Researcher: The binder covers a surface of strands, loops and short helices, with hydrophobic patches among several arginines. The target is 3-alpha,7-alpha,12-alpha-trihydroxy-5-beta-cholest-24-enoyl-CoA hydratase from Gammaproteobacteria.

Target: MPITQDDVSAALAGESEEVPGNYSDRDSLLYAVAIGMGKDPLDSKELEYVCETLGNRVVPSAASVLTRASRSGANPVRDLTSKMNYVMLLHGEQRLTVHQPLPPAANTLISNRVTGVYDKGEGKGALVTSETLVKLDDGSPLYTVGSTMFYRGDGGFGGSADGAPVPHPIPDREPDVVCELSQRDDQAMVYALCGDRNPLHRDPGIAKQAGFDMPILHGLCSYGIACHAVLKTMCDYDQTRMKSFDVRFSAPVFPGETHLVEMWQDGDVVSFRTRIKERDIIAINNGRCQLDAS

Starting 79-residue minibinder: MFFRDLDEDDEEDAEEFLEEFKKEAPEAKKELKEYMEEHKEYFSDDGYYDDDDFEEQMQNMLSELANAVYFKLLEERES

Folding the sequences together gives this model.
């Protein structure tokens, strides 16, 4: 049965339970290694992210894997999406807002909310936007992770498309800078240790059944590689300058491919996209990173 | 494509993709579900088993498969 406007109203009014979570310095360090940092053992600024005694900095995009609840709790996002055709689900957008620099380890408080439900029409699907707010255990906000989920089978419930997310435009000019980052042939094996065990990324049999000759890279690993590129080229590896990091996913990536992160800076806003060098395709699009005023 | 359907001109194609998308890779979806059930102990939160948590992880993994299939279908249409 399709969702109803009553389901949408309940979701938007839904209360989230604030649940405890935590991450360790090993989780933060593993993430940095898993997105390929530390490949140059003499890059002193990059080493501050992969060695706890040399800087103990945390890549902001690590929020995507450091949000780790110790238990389930009431979750209005899950309450809504459990009624939707998740087999037809696409994860369209990832957003990050950084409220304070991420510590290398933390005890956290995690809550979820539905921020919007949009009806694109029968046969055209529904969009669900949501946010996960993570606080330190003293109650201060740490970061907010947002997502847009496109449920291709759930349009036509009688809602509106008004207010749906609009893609951040890439400027109509040549990039101001391009950062080239290679990845390991075994990149997905390392990244999976951050928590995403989907066999699509490691099991050749399942990848073949999906129509790929080999397992594909995690989209959120490509997100992290893009974050590394912006951190490196626009922030001089100072993560405290990065206040937001938003993308749309637009194509699969294979382990071992080369990421060309194309960047445009207009004031405190960096627009970016990721081109895969070997296939000349855009894997990450509509990137937006807000920097602080420096 | 939702990511590629960021162009409004592709909305008519969404109905066609929806029908093809429903038919694409049903065996992969079935195998992914069976894989998760067979290896259930590896898909819980840090040694904590919860039926809701397991179902949520299955949904997430099926959505990643759906993304992969979606992009594959888009590439086939463009070639």
């Amino acid at each position: 049965m399709p969702i109803t406007q009553d389901d949408v109203s309940a979701a938007l009014a839904g209360e989230s339970e604030e649940v405890p979570g935590n991450y360790s310095d090993r989780d933060s360090l593993l993430y940095a290694v898993a997105i390929g940092m530390g490949k140059d053992p003499l890059d002193s600024k990059e080493l501050e992210y992969v060695c706890e005694t040399l800087g103990n900095r945390v890549v902001p995009s690590a929020a995507s894997v450091l949000t780790r609840a110790s238990r389930s709790g009431a979750n209005p996002v899950r309450d809504l999406t459990s009624k939707m055709n998740y087999v037809m689900l696409l994860h369209g957008e990832q957003r990050l807002t950084v409220h304070q620099p991420l510590p290398p380890a933390a005890n956290t408080l995690i809550s979820n909310r539905v921020t919007g439900v949009y009806d694109k029409g029968e046969g055209k699907g529904a969009l669900v936007t949501s946010e996960t707010l993570v606080k330190l255990d003293d109650g201060s906000p740490l970061y907010t992770v947002g997502s847009t989920m496109f449920y291709r089978g759930d349009g036509g419930f009688g809602g509106s498309a008004d207010g749906a997310p609009v893609p951040h435009p890439i400027p109509d000019r040549e990039p101001d800078v391009v950062c080239e980052l290679s990845q390991r042939d075994d990149q997905a094996m390392v990244y999976a240790l951050c928590g995403d065990r989907n066999p699509l990324h490691r099991d050749p049999g399942i990848a073949k059944q999906a129509g790929f000759d080999m397992p594909i890279l995690h989209g959120l690993c490509s997100y992290g590689i893009a974050c590394h590129a912006v951190l490196k080229t626009m922030c001089d590896y100072d993560q405290t300058r990065m206040k937001s990091f938003d993308v749309r996913f637009s194509a699969p990536v294979f382990p071992g491919e080369t990421h060309l992160v194309e960047m445009w800076q207009d004031g405190d806003v960096v627009s970016f996209r990721t081109r895969i060098k070997e296939r000349d395709i855009i894997a990450i699009n509509n990137g937006r990173c807000q920097l602080d005023a420096s | 494509m939702f990511f590629r359907d960021l162009d409004e001109d592709d909305e008519e194609d969404a109905e066609e993709f929806l029908e093809e998308f429903k038919k694409e890779a049903p065996e992969a979806k079935k195998e992914l579900k069976e894989y998760m059930e067979e290896h259930k102990e590896y898909f819980s939160d840090d040694g904590y088993y919860d039926d809701d948590d397991f179902e949520e992880q299955m949904q997430n993994m099926l959505s990643e498969l759906a993304n992969a299939v979606y992009f594959k279908l888009l590439e086939e249409r463009e070639s």

Modeller: All structures and outcomes here are computed predictions rather than measurements.

Researcher: Binder Phe2 rests on target Gly92, Ser63 touches target Leu89, and Glu64 hydrogen-bonds to target Asn198 and His201. Does F2L/S63V/E64K leave the target bound more firmly?

Modeller: No, far less firmly in the prediction. No reliable pose emerges, so contacts cannot explain why.

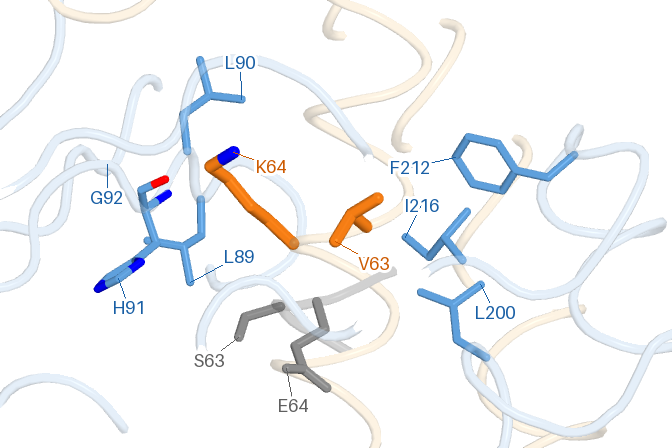
E64K/S63V near target Leu89, His91 and Leu200, with old side chains gray, new ones orange and target residues blue. Throughout, dashed lines are the polar contacts of just the one model drawn; only those that persist from model to model count as bonds in the text.

Researcher: Binder Leu6 has no steady contact, Tyr42's backbone bonds to target Arg197, and Glu56 pairs with target Arg78. If I introduce L6A/Y42F/E56K, does binding go down?

Modeller: Yes, predicted binding drops. The pose is uncertain, though lysine might repel that arginine.

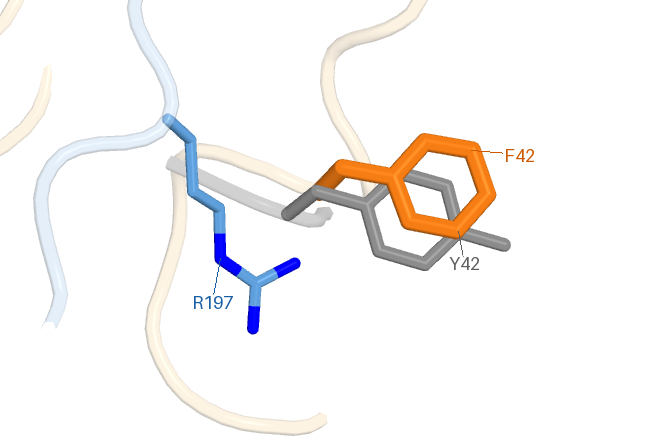
Y42F beside target Arg197.

Researcher: How is binding affected by F21L/L62A/A68I? The original residues touch target Met88, Tyr86 and Phe212, respectively.

Modeller: Very negatively, as modelled, with no dependable pose. Shrinking two hydrophobic side chains while enlarging another may spoil the fit.

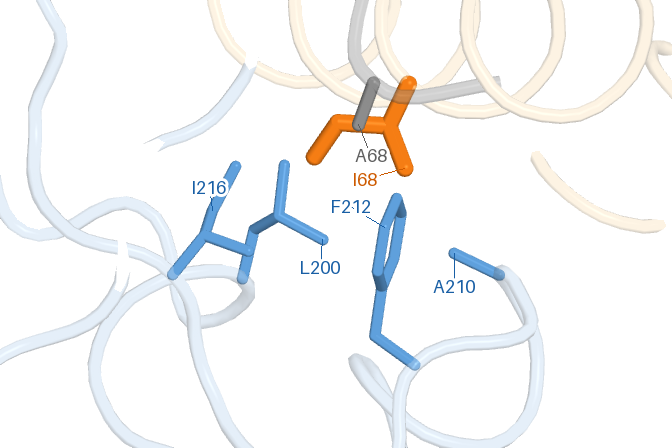
A68I among target Leu200, Ala210, Phe212 and Ile216.

Researcher: Binder Glu11 forms a salt bridge with target Lys124, Lys33 has no regular partner, and Ala68 meets target Phe212. Where does the E11P/K33L/A68V mutant land?

Modeller: Below the starting design in predicted binding, its placement unresolved. Proline could disturb the first helix, or binder position 68 may lack room for branched side chains.

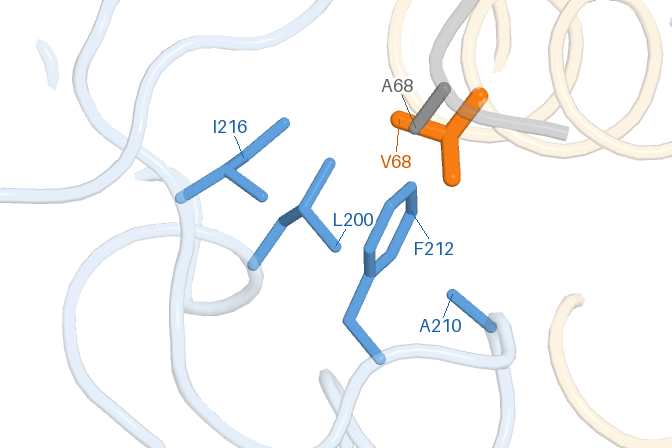
A68V near target Leu200 and Phe212.

Researcher: Binder Phe43 lies against target Arg197, while Asp45 makes no lasting contact. Does F43N/D45V make a weaker binder?

Modeller: Yes, weaker by prediction. Losing the ring against arginine may matter, but there is no trustworthy pose to check.

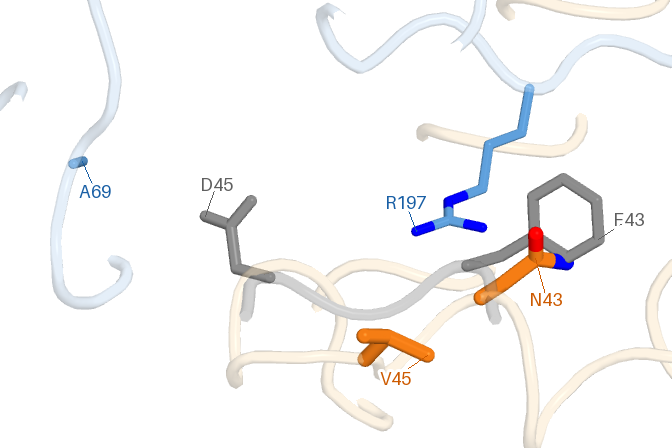
F43N/D45V laid onto the earlier design's pose, with target Ala69 and Arg197.

Researcher: Any binding penalty from F43Y/N67T/K72R? Binder Phe43 touches target Arg197, Asn67 meets target Leu90 and the His91 backbone, and Lys72 lies over target Gly211 and Phe212.

Modeller: None; it's a predicted bonus, and this becomes the working design. Binder Tyr43 and Arg72 add hydrogen bonds to the target backbone at Arg197 and Ala210, while Thr67 keeps the bond to target His91. Elsewhere, binder Glu75 pairs with target Arg279. The added bonds plausibly help, though no change is isolated.

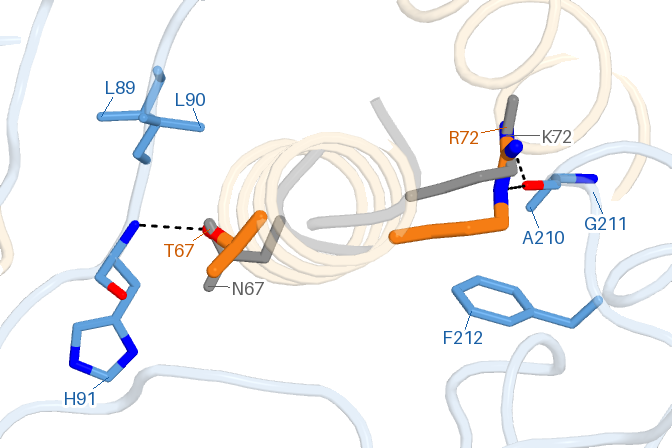
K72R/N67T with target His91, Ala210 and Phe212.

Researcher: Binder Met1 grazes target Arg248, and Arg72 holds that backbone bond. Is the target bound more firmly with M1N/R72F?

Modeller: No, the computed grip is far looser. Binder Asn1 makes only glancing contacts, and Phe72 still covers target Gly211 and Phe212 but cannot bond to Ala210. That suggests packing alone is insufficient there.

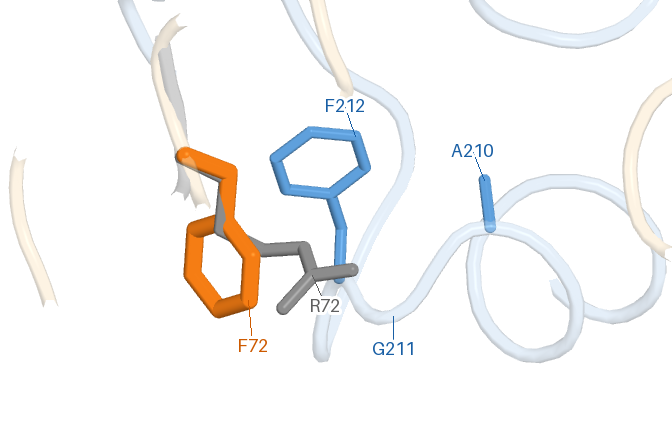
R72F beside target Ala210, Gly211 and Phe212.

Researcher: Does binding fall with M1D/F3D/Y42W? Binder Met1 brushes target Arg248, Phe3 contacts target Gly92, Glu93, Phe150 and Arg248, and Tyr42's backbone bonds to target Arg197.

Modeller: No, predicted binding holds about steady, and the working design stays. Both aspartates form salt bridges with target Arg248, perhaps offsetting the lost ring. Binder Trp42 retains the backbone bond.

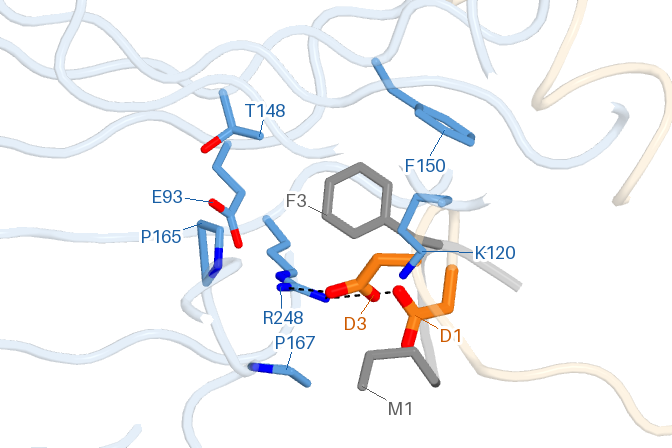
M1D/F3D near target Lys120, Phe150 and Arg248.

Researcher: Binder Phe2 sits on target Gly92, and Arg4 has no steady partner. How does F2D/R4Y affect binding?

Modeller: Positively, in the prediction, so both changes carry forward. Binder Asp2 pairs with target Arg248, while Tyr4 settles against target Glu93, Leu127, Thr148, Phe150 and Arg248. The loop probably benefits from combining complementary charge with a broad aromatic contact.

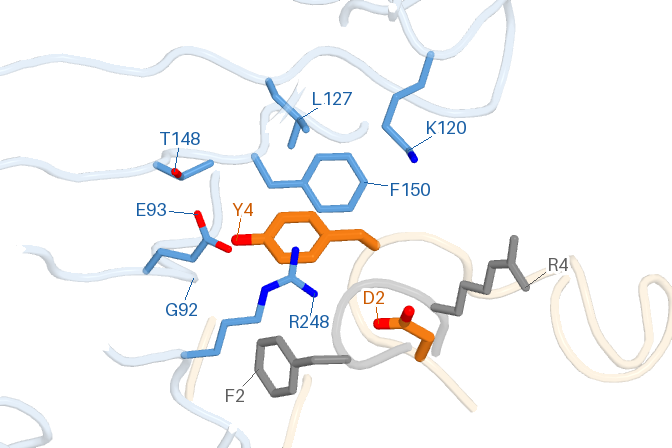
F2D/R4Y with target Leu127, Phe150 and Arg248.

Researcher: Binder Tyr4 covers that patch, Glu37 has no consistent contact, and Arg72 bonds to target Ala210. Where does Y4R/E37K/R72K land relative to the working design?

Modeller: Below it, as computed. Binder Arg4 gains a salt bridge with target Glu93 but leaves Phe150 and sits near positively charged Arg248. Binder Lys72 lacks the backbone bond. Either reversion could account for the decline.

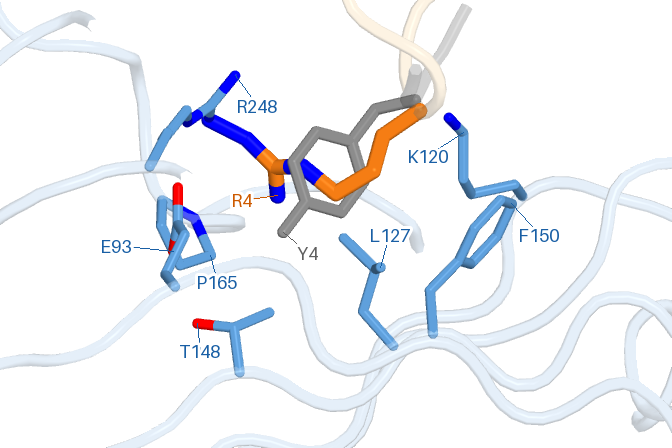
Y4R among target Glu93, Leu127 and Arg248.

Researcher: Does E56W/E64V weaken the binder? Its Glu56 pairs with target Arg78, and its Glu64 bonds to target Asn198 and His201, close to Asp196.

Modeller: No, modelled binding is essentially unchanged, and neither change is kept. Binder Trp56 leans on target Arg78, while Val64 scarcely reaches the target. Relieving repulsion from target Asp196 may balance the lost hydrogen bonds.

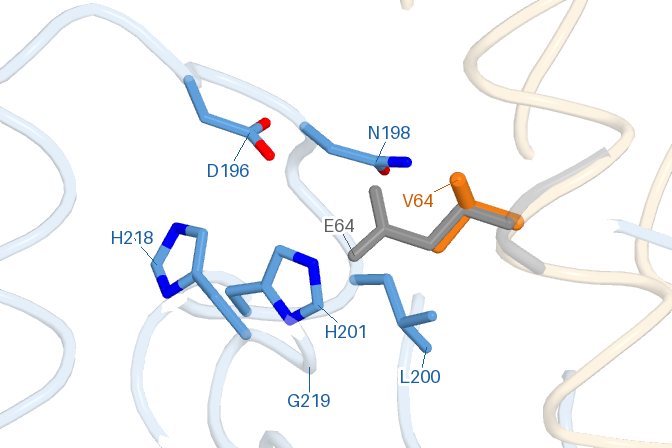
E64V near target Asp196, Asn198 and His201.

Researcher: Any penalty from F3Y/Y4E/R72F? Binder Phe3 touches target Leu90, Gly92 and Phe150, Tyr4 covers the patch around target Leu127, and Arg72 bonds to target Ala210.

Modeller: Yes, a large predicted penalty. Binder Tyr3 trades target Leu90 for Arg248, Glu4 leaves the patch and pairs with target Lys120, and Phe72 reaches target Pro252 without the backbone bond. The new contacts apparently cannot replace those lost.

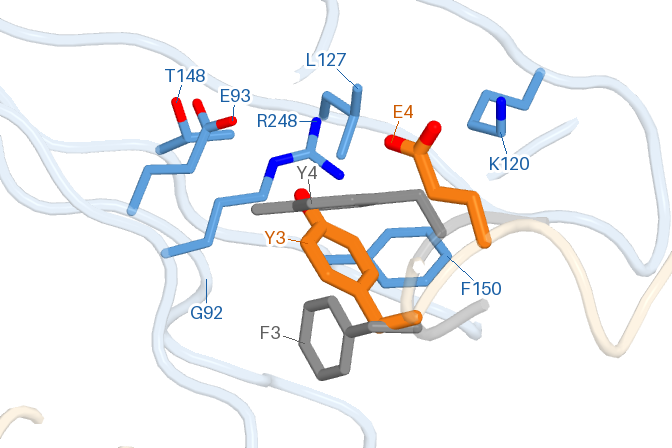
F3Y/Y4E with target Lys120, Phe150 and Arg248.

Researcher: Binder Asn60 has no stable contact, Ser63 touches target Leu89, and Tyr70 rests on target Leu90. If I introduce N60F/S63M/Y70F, does binding go down?

Modeller: No, it is predicted to rise, and this mutant becomes the working design. Binder Met63 spans target Leu89, Leu90, His91 and Met149, Phe70 adds target Arg152, and Phe60 only skims target Asp196 and Leu220. Flexible, nonpolar methionine may fill space that serine leaves open, though its contribution cannot be separated from the others.

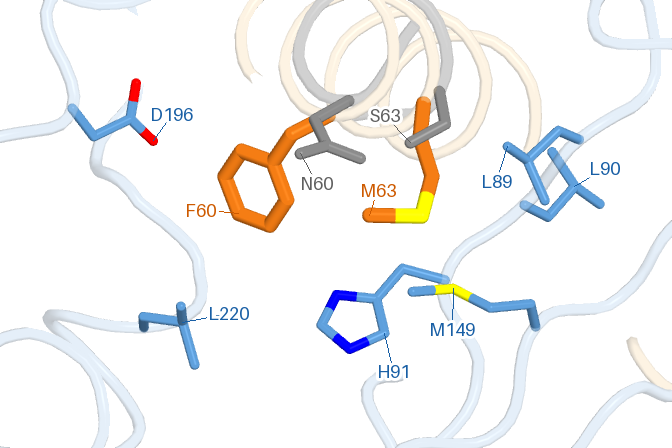
N60F/S63M near target Leu89, Met149 and Leu220.

Researcher: Binder Tyr35 contacts target Pro199 and Ile206, Met63 occupies that space, and Phe71 lies along target Phe249 through Pro252. Does Y35E/M63K/F71K hold the target more firmly?

Modeller: No, far less firmly by prediction, and without a credible pose. Placing charges at three largely hydrophobic contacts probably costs both packing and hydration.

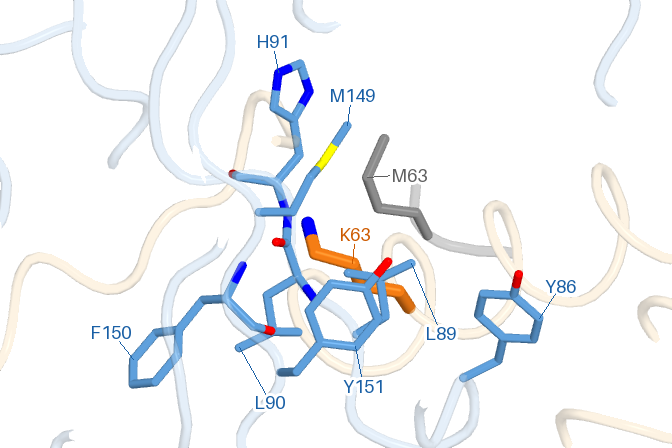
M63K laid onto the earlier design's pose, with target Leu89, His91 and Met149.

Researcher: Which design comes out best overall?

Modeller: The one carrying F2D/R4Y/F43Y/N60F/S63M/N67T/Y70F/K72R. It is predicted to bind far better than the start, with a confidently modelled interface.

Final design: MDFYDLDEDDEEDAEEFLEEFKKEAPEAKKELKEYMEEHKEYYSDDGYYDDDDFEEQMQFMLMELATAVFFRLLEERES

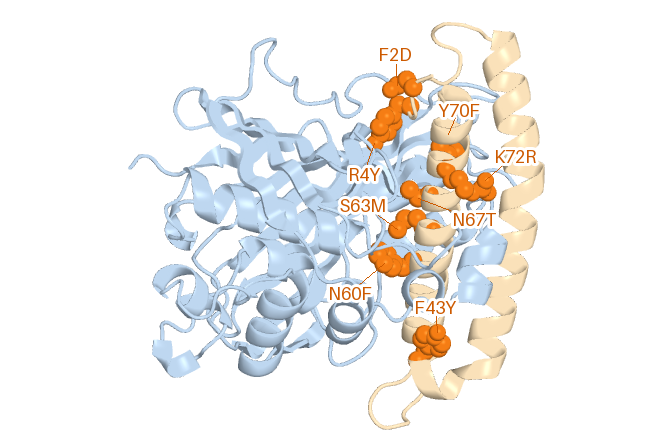
The final complex, with the target pale blue, the binder pale orange and side chains that differ from the start as orange spheres.

Researcher: What does this target want from a binder?

Modeller: The predictions favor hydrophobic packing supported by hydrogen bonds to the target backbone. For packing, that means binder Tyr4 against target Leu127 and Phe150, Met63 and Phe70 around target Leu90, and retained rings at binder positions 35 and 71. For bonding, it means binder Tyr43, Thr67 and Arg72 reaching target Arg197, His91 and Ala210. Acidic residues near the binder's N-terminus seem to suit target Arg248 and Lys120, provided binder Tyr4 stays.

The predictions disfavor charges at binder positions 4, 35, 63 and 71, lysine at 56 or 64, branching at 68, and phenylalanine at 72. Every mutant combines changes, so each of these single-position preferences remains an inference.